Notebook: stepwise substitutions in a nanobody against a peptidylprolyl isomerase

The target is a peptidylprolyl isomerase from Opisthokonta, and the sequence shown may be one domain of it. Both chains are numbered sequentially as written, so binder numbers follow no antibody scheme.

Target sequence: MKLTYILLICAFVAASAASDPKVKIGIKKRVENCTRKAKGGDLVHVHYRGALQDGTEFDSSYSRGTPFSFTLGARQVIKGWDQGILGMCEGEQRKLTIPPELGYGASGAGGGKIPPNAVLVFDTELVKIEPRSGSEEL

Starting binder, a nanobody: QVQLQESGGGLVQPGGSLRLSCAASGSDFSQYWFGWYRQVPGKERELVATITSSGDTDFADSARGRFTISRGNAKNTVYLQMNNLKPEDTAVYYCWSENPLRPGSETWGQGTQVTVSS

Predicted starting complex, target first:
Amino acid sequence: MKLTYILLICAFVAASAASDPKVKIGIKKRVENCTRKAKGGDLVHVHYRGALQDGTEFDSSYSRGTPFSFTLGARQVIKGWDQGILGMCEGEQRKLTIPPELGYGASGAGGGKIPPNAVLVFDTELVKIEPRSGSEEL
Amino acid sequence: QVQLQESGGGLVQPGGSLRLSCAASGSDFSQYWFGWYRQVPGKERELVATITSSGDTDFADSARGRFTISRGNAKNTVYLQMNNLKPEDTAVYYCWSENPLRPGSETWGQGTQVTVSS
């Protein structure tokens, strides 16, 4: 028994451990006098450049001229962004290396522009934090 | 969520041209990627062309050189210009959209029939 139970628990734990990949975060530009860090529930505005691991760019907010906005920690974006933007200061820039499990996984996206099992690399710049205390969060 | 409505399909002779339009509503058009897929009865949908939010385009081999895709952000509309049409291009053409940062944002139009027949 105990071995069989251990195998089942190990399978659960192994699956859970395998399902806990992390975003690799590189700080490109620090902010010295940061008074507020982005936290769950904030409305954040982010400039970004997204590329595949080989450097092929697939998207950029800079070419649009407008930052991308979302509620942090609300699963409105890929998991790697919710993890990687958390704790940024306004004006901070990060390089996010996102494993497929925190991106688009085996399915890919964009009609093949993001292939299956792609590692995603984003250059991000936190432009603005709008703290949220409203009732709009459901 | 984006709602998509195609138009511009019809009957055309081989070598002719058609311009398909896809009107998008209910969302921030500028942040979405768009594309066209087509489907022949009994076969899976196949990609024809894509255009990113930054305007970068890509094409299936069967369409490259004959089709162009563009987006009119002021009109929230995506266009597929199809030139030198062949009988093999006969299919239902579907507009498609996705926001590359938002899971579950993929959506499809209802489709428009293109028939290339002599």
């Amino acid at each position: 028994m105990k071995l069989t139970y251990i195998l089942l628990i190990c399978a659960f734990v192994a699956a859970s451990a395998a399902s806990d990949p992390k975003v690799k975060i590189g700080i490109k530009k620090r902010v010295e006098n940061c008074t507020r860090k982005a936290k769950g529930g904030d409305l954040v505005h982010v400039h970004y450049r997204g590329a595949l691991q080989d450097g092929t760019e697939f998207d950029s907010s800079y070419s649009r001229g407008t930052p991308f906005s979302f509620t942090l920690g609300a699963r409105q974006v890929i998991k790697g962004w919710d993890q990687g933007i958390l704790g940024m200061c306004e004006g901070e820039q990060r390089k996010l290396t996102i494993p497929p499990e925190l991106g688009y996984g085996a399915s890919g996206a964009g009609g093949g522009k993001i292939p299956p099992n792609a590692v995603l690399v984003f250059d991000t710049e936190l432009v603005k934090i709008e703290p949220r205390s409203g009732s709009e969060e459901l | 969520q984006v709602q998509l409505q195609e138009s511009g399909g019809g009957l055309v002779q081989p070598g002719g041209s058609l311009r398909l339009s896809c009107a998008a509503s209910g969302s921030d058009f500028s942040q979405y990627w768009f594309g066209w897929y087509r489907q022949v009865p009994g076969k899976e949908r196949e990609l024809v062309a894509t255009i990113t939010s930054s305007g970068d385009t890509d094409f299936a081999d069967s369409a490259r050189g004959r089709f162009t895709i563009s987006r009119g952000n002021a009109k929230n509309t995506v266009y597929l210009q199809m030139n030198n049409l062949k009988p093999e291009d006969t299919a239902v053409y579907y507009c498609w959209s996705e926001n590359p940062l938002r899971p579950g944002s993929e959506t499809w139009g209802q489709g428009t029939q293109v028939t290339v027949s002599s």

Every structure and every verdict on binding in these notes is computed; none is measured.

Step 1. Assessed P100N, in the binder's CDR3; the binder is predicted to underperform the incumbent, which here is the starting design. P100 makes a backbone hydrogen bond to the target's Y104. N100 keeps that bond, and its side chain adds one to the backbone of the target's G110. Binder residue W33 also gains a hydrogen bond to the target's D59. The contacts therefore don't explain the loss. P100 stays.

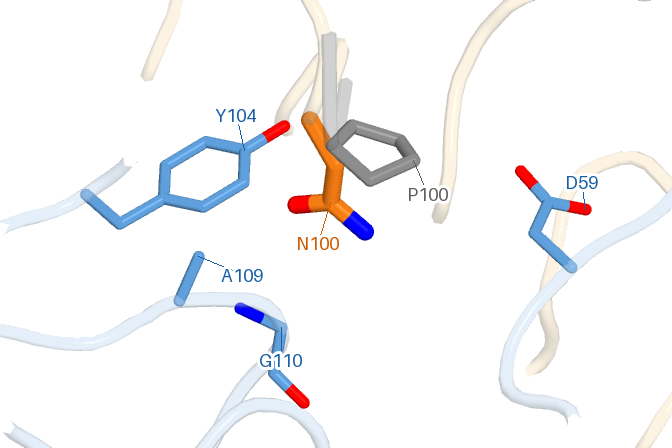
Close-up of P100N, with the old side chain in gray, the new one in orange and the target's D59, Y104, A109 and G110 in blue. The close-ups each come from a single predicted structure, whose polar contacts are dashed; the text goes by what most predictions agree on, which may be fewer bonds.

Step 2. Summary for P100S, at the same CDR3 position: a neutral change, as modelled. S100 keeps the backbone hydrogen bond to the target's Y104, and its side chain forms a new one to the target's D59. Serine is small and polar, so it probably sits here without disturbing its surroundings, but the extra bond brings no visible gain. The incumbent keeps P100.

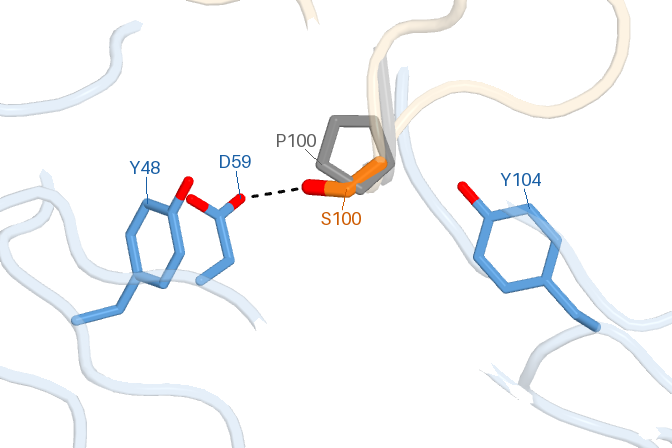
Close-up of P100S beside the target's Y48, D59 and Y104.

Step 3. The predicted effect of E98G on binding is detrimental. E98, also in CDR3, uses its side chain to hydrogen-bond to the backbone of the target's G110. Glycine has no side chain to offer, and G98 keeps no steady contact with the target. The missing bond is the likely reason for the drop. E98 stays in the incumbent.

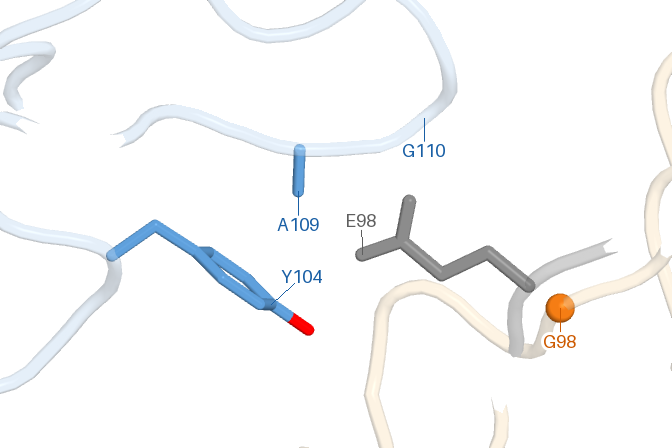
Close-up of E98G beside the target's Y104, A109 and G110.

Step 4. Tried W33F, in CDR1; binding to the target rises, per model. W33 lies against the target's F58, D59, G110, K113 and I114. F33 touches fewer of them, keeping D59, G110 and K113, while the binder's P100 newly packs against D59 and L101 loses its backbone hydrogen bond to the target's Y104. Since the contact list shrinks, it doesn't account for the gain by itself; a smaller aromatic ring may simply be less crowded here. W33F is carried forward, and the design containing it is the new incumbent.

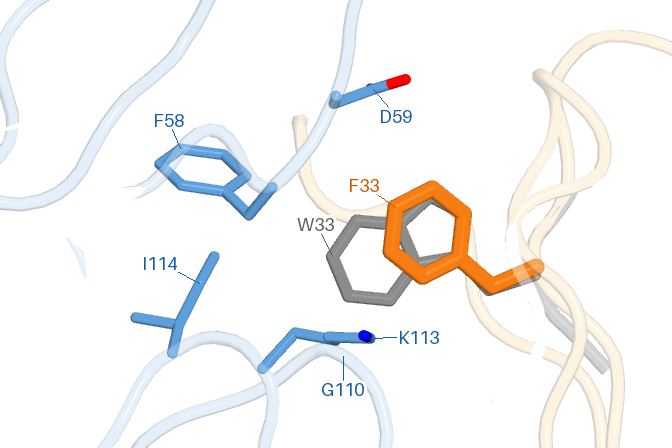
Close-up of W33F beside the target's F58, D59, G110, K113 and I114.

Step 5. Assessed S53Q, in CDR2; the binder is predicted to underperform the incumbent by a wide margin. S53 hydrogen-bonds to the target's D59 and R64 and also rests against R64. Q53 keeps only the contact with R64 and loses both bonds. Glutamine is polar too, so polarity alone doesn't satisfy this spot; its longer side chain is probably a poorer fit than serine's. S53 stays.

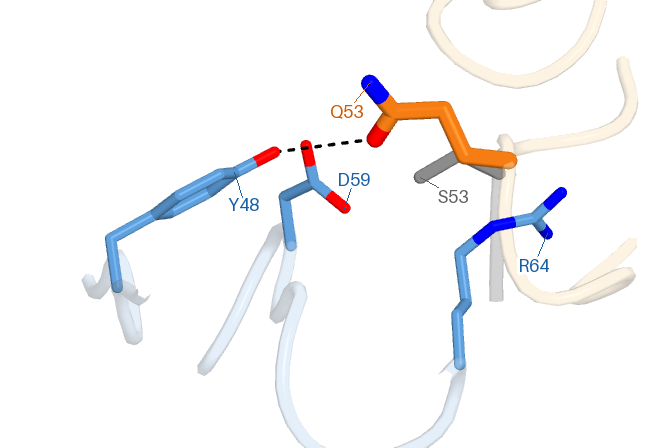
Close-up of S53Q beside the target's Y48, D59 and R64.

Step 6. Summary for S53R, at the same CDR2 position: a setback, by prediction. R53 forms a salt bridge with the target's D59 and a hydrogen bond to its Y48, but it also brings a positive charge close to the target's R64, which is positive as well. That repulsion may offset the new attraction. Contacts are lost elsewhere too: the binder's Q31 leaves R64, E98 leaves A109 and P100 leaves D59. The incumbent keeps S53.

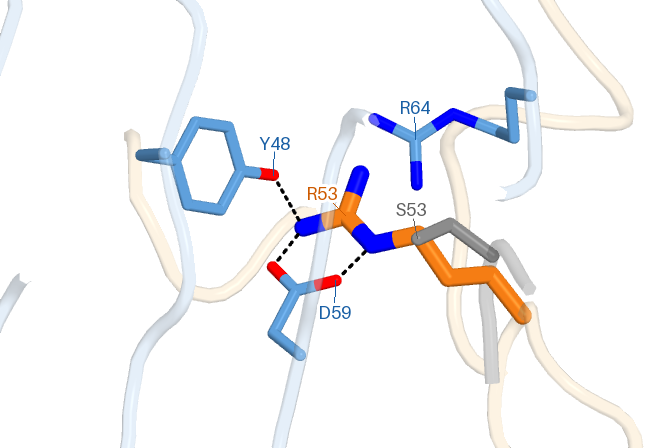
Close-up of S53R beside the target's Y48, D59 and R64.

Step 7. The predicted effect of E98W on binding is favorable. In the incumbent, E98 touches the target's A109 and hydrogen-bonds to the backbone of G110. W98 gives up that bond and spreads over the target's Y104, A109, G110, K113 and I114. Broad aromatic contact plausibly outweighs the single polar bond. Some neighbors shift: the binder's T50 gains contact with K113, while F33 loses G110 and W96 loses G111. E98W joins W33F in the new incumbent.

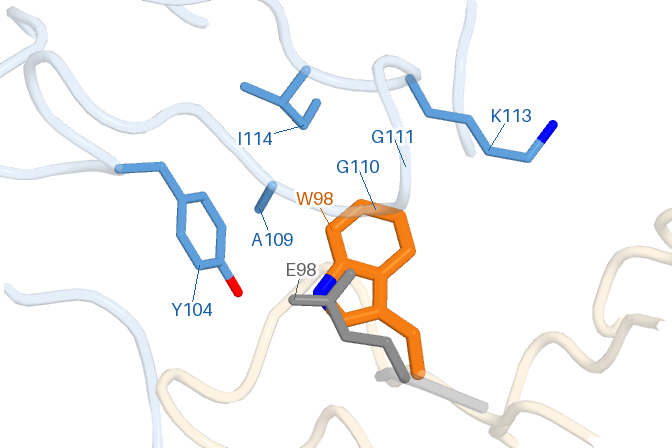
Close-up of E98W beside the target's Y104, A109, G110, G111, K113 and I114.

Step 8. Tried S30Y + Q31I + F33N, all in CDR1; binding to the target drops sharply, per model. Y30 now rests on the target's T66, where S30 had only a marginal contact with R64. I31 keeps Q31's contact with F68 and adds R64. N33 makes only slight contact with F58, whereas F33 lay against D59 and K113. Losing the aromatic ring at 33 is a plausible contributor, but the three substitutions arrive together and the step can't apportion the damage. None is kept.

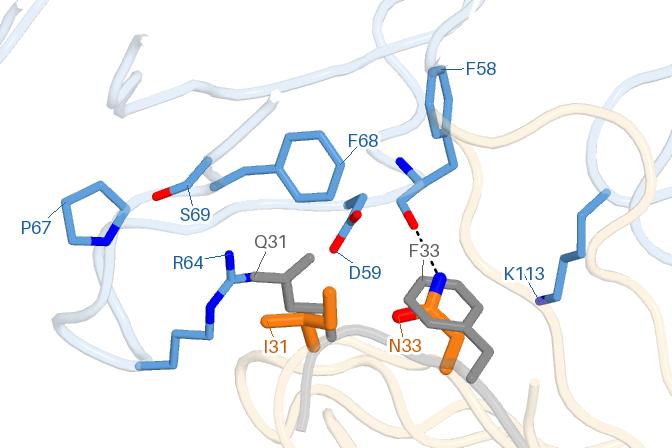
Close-up of Q31I and F33N beside the target's F58, D59, R64, P67, F68, S69 and K113.

Step 9. Assessed W96P, in CDR3; the binder is predicted to fall far short of the incumbent. W96 lies against the target's G110. With P96 in its place, the model finds no dependable placement for the residue, so there are no new contacts to read. Proline lacks the large aromatic surface that tryptophan lays on G110, which may be part of the problem. W96 stays.

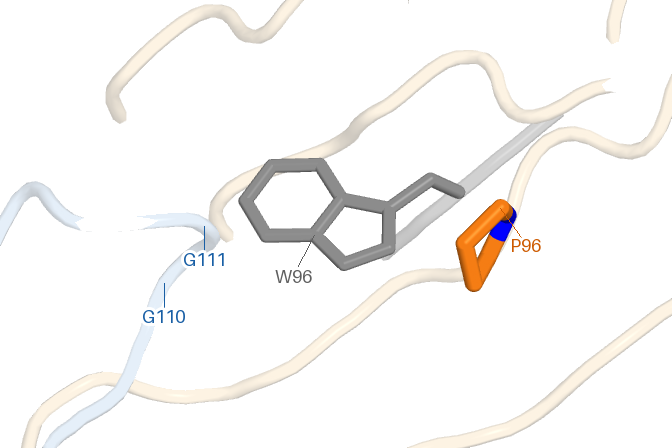
Close-up of W96P beside the target's G110 and G111.

Step 10. Summary for P100K, back in CDR3: a severe setback, as computed. P100 now touches the target's F58 and D59 as well as making its backbone hydrogen bond to Y104. K100 can't be placed reliably, so its contacts can't be compared with these. A positive charge near D59 might have been expected to help, but the prediction shows no such benefit, and the available contacts don't say why. P100 stays.

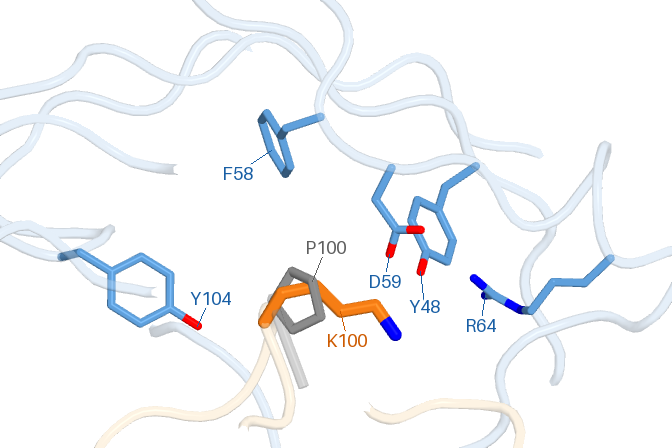
Close-up of P100K beside the target's Y48, F58, D59, R64 and Y104.

Step 11. The predicted effect of S54L on binding is favorable. S54, in CDR2, touches only the target's S63. L54 leaves S63 and lies against E57, F58, D59 and S60 instead. A larger, greasy side chain likely gains by covering F58. There are costs: the binder's S53 loses its hydrogen bond to R64, and W98 no longer touches K113. There are also gains, with F33 reaching F58 and S30 reaching R64. S54L is carried forward, giving an incumbent with W33F, E98W and S54L.

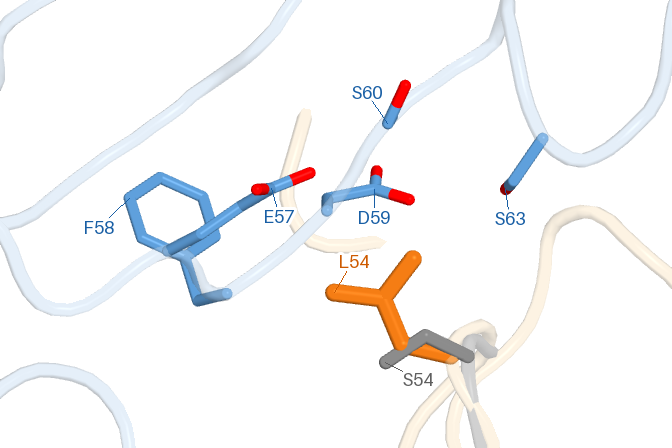
Close-up of S54L, with the old binder laid onto the new pose, beside the target's E57, F58, D59, S60 and S63.

Step 12. Tried S53Y, in CDR2; binding to the target drops heavily, per model. Y53 keeps the hydrogen bond to the target's D59, adds one to the backbone of S60, and lies against D59, S60 and R64. Meanwhile the binder's S30 and Q31 lose R64, and F33 loses F58. The bulky ring probably displaces its CDR1 neighbors, so a richer set of contacts at 53 doesn't pay for itself. S53 stays.

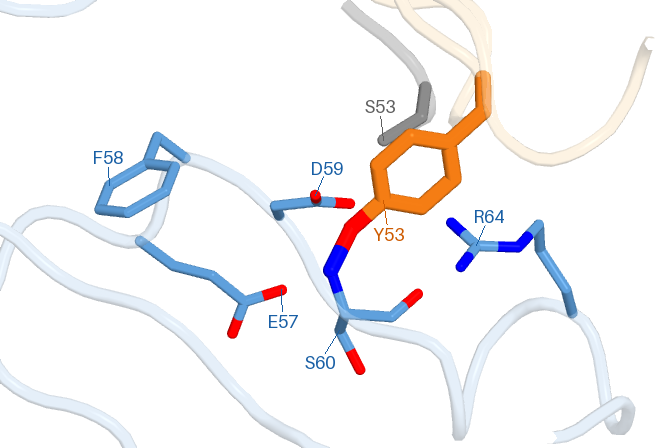
Close-up of S53Y beside the target's E57, F58, D59, S60 and R64.

Step 13. Assessed S30R + Q31E + R102I, two substitutions in CDR1 and one in CDR3; the binder is predicted to outperform the incumbent. R30 and E31 touch the same target residues as before: R64 for the first, R64 and F68 for the second. I102 keeps R102's contact with F68 but gives up side-chain hydrogen bonds to the backbone of S69 and Q76. The binder's D58 also loses a salt bridge with the target's K113, while P103 gains contact with Y104. Isoleucine's greasy side chain may suit F68, but the credit can't be divided among the three. All are carried forward into the new incumbent.

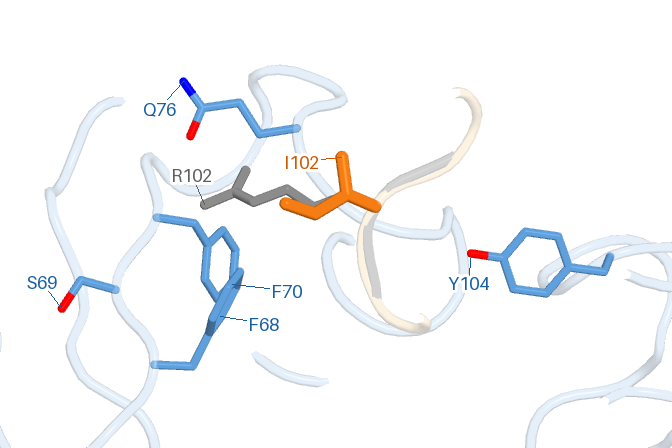
Close-up of R102I beside the target's F68, S69, F70, Q76 and Y104.

Step 14. Summary for F33Y, in CDR1: a neutral change, by prediction. F33 lies against the target's F58, D59 and K113. Y33 keeps K113, and its side chain hydrogen-bonds to the backbone of F58. The new polar bond probably compensates for the lost packing. Phenylalanine and tyrosine thus look interchangeable here, and the incumbent keeps F33.

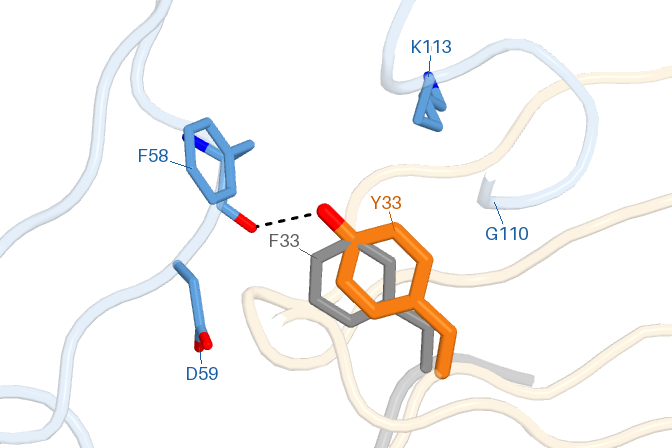
Close-up of F33Y beside the target's F58, D59, G110 and K113.

Step 15. The predicted effect of E31W on binding is detrimental. E31, in CDR1, touches the target's R64 and F68. W31 reaches much further, over Y48, S61, R64, T66, P67 and F68, yet the binder's R30 loses R64, F33 loses F58 and T52 loses K113. The substitution also removes a negative charge beside the positive R64, which may be part of the cost. E31 stays.

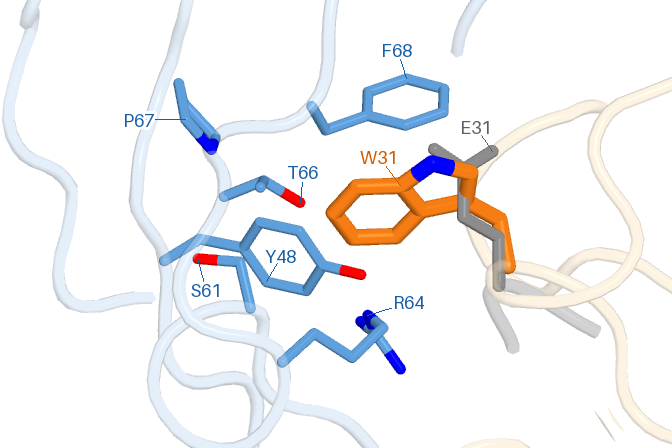
Close-up of E31W beside the target's Y48, S61, R64, T66, P67 and F68.

Step 16. Tried R30Q, in CDR1; binding to the target holds steady, per model. R30 and Q30 both rest against the target's R64, and no other contact changes. The positive charge at 30 therefore seems unnecessary, which suggests that arginine's charge contributes little to the gain seen when R30 arrived with two other substitutions. The incumbent keeps R30.

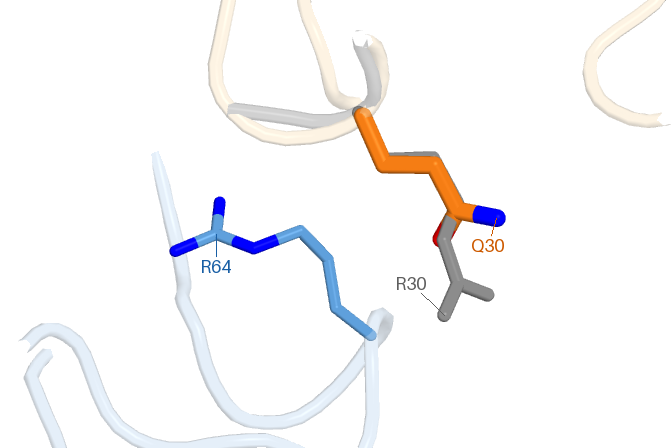
Close-up of R30Q beside the target's R64.

Step 17. Assessed P103S, in CDR3; the binder is predicted to perform like the incumbent. P103 lies against the target's V77, I78 and Y104. S103 trades that packing for hydrogen bonds, one between its backbone and that of Q76 and one from its side chain to the backbone of V77. The two kinds of contact appear to balance. P103 stays.

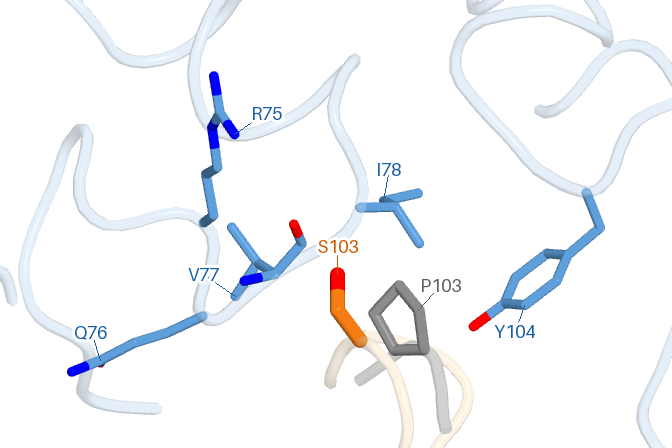
Close-up of P103S beside the target's R75, Q76, V77, I78 and Y104.

The overall best is the incumbent from step 13, carrying S30R + Q31E + W33F + S54L + E98W + R102I. It is predicted to be far better than the starting design, and its modelled interface is confident.

Final binder: QVQLQESGGGLVQPGGSLRLSCAASGSDFREYFFGWYRQVPGKERELVATITSLGDTDFADSARGRFTISRGNAKNTVYLQMNNLKPEDTAVYYCWSWNPLIPGSETWGQGTQVTVSS

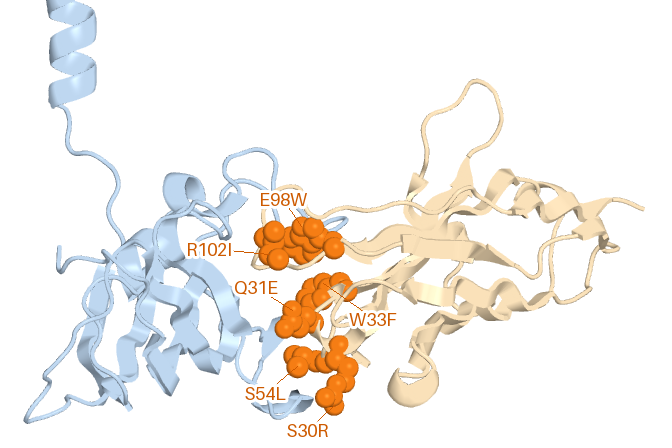
The whole final complex, with the target in pale blue, the binder in pale orange and the side chains that differ from the start as orange spheres.

For this target, the predictions favor a binder whose CDR3 carries much of the interface. Position 98 wants a broad aromatic side chain against the target's Y104, A109, G110 and I114; glutamate serves less well, and glycine worse still. Position 96 favors tryptophan on G110 over proline. L101 sits among Y48, F68, W81 and F122, a greasy setting that suits leucine, though no step tests it. Position 100 accepts proline or serine, but asparagine costs binding and lysine costs far more. Position 103 tolerates either proline's packing or serine's hydrogen bonds.

In CDR2, position 53 wants to stay small: glutamine, arginine and tyrosine all lose ground, even when they add contacts. Its neighbor 54 favors a greasy leucine beside F58. In CDR1, position 33 suits a mid-sized aromatic, phenylalanine or tyrosine, over tryptophan; asparagine appears only in a poor triple, so its own cost is unknown. Glutamate at 31 is favored over tryptophan, but its advantage over glutamine, like that of isoleucine over arginine at 102, rests on a combined step. Position 30 is permissive between arginine and glutamine.

What to avoid, on these predictions, is bulk at 53, lysine at 100, and the loss of the side chain at 98 or of the aromatic ring at 96. A longer contact list is also a poor guide by itself: S53Y and E31W both touch more of the target and are still predicted to bind less well.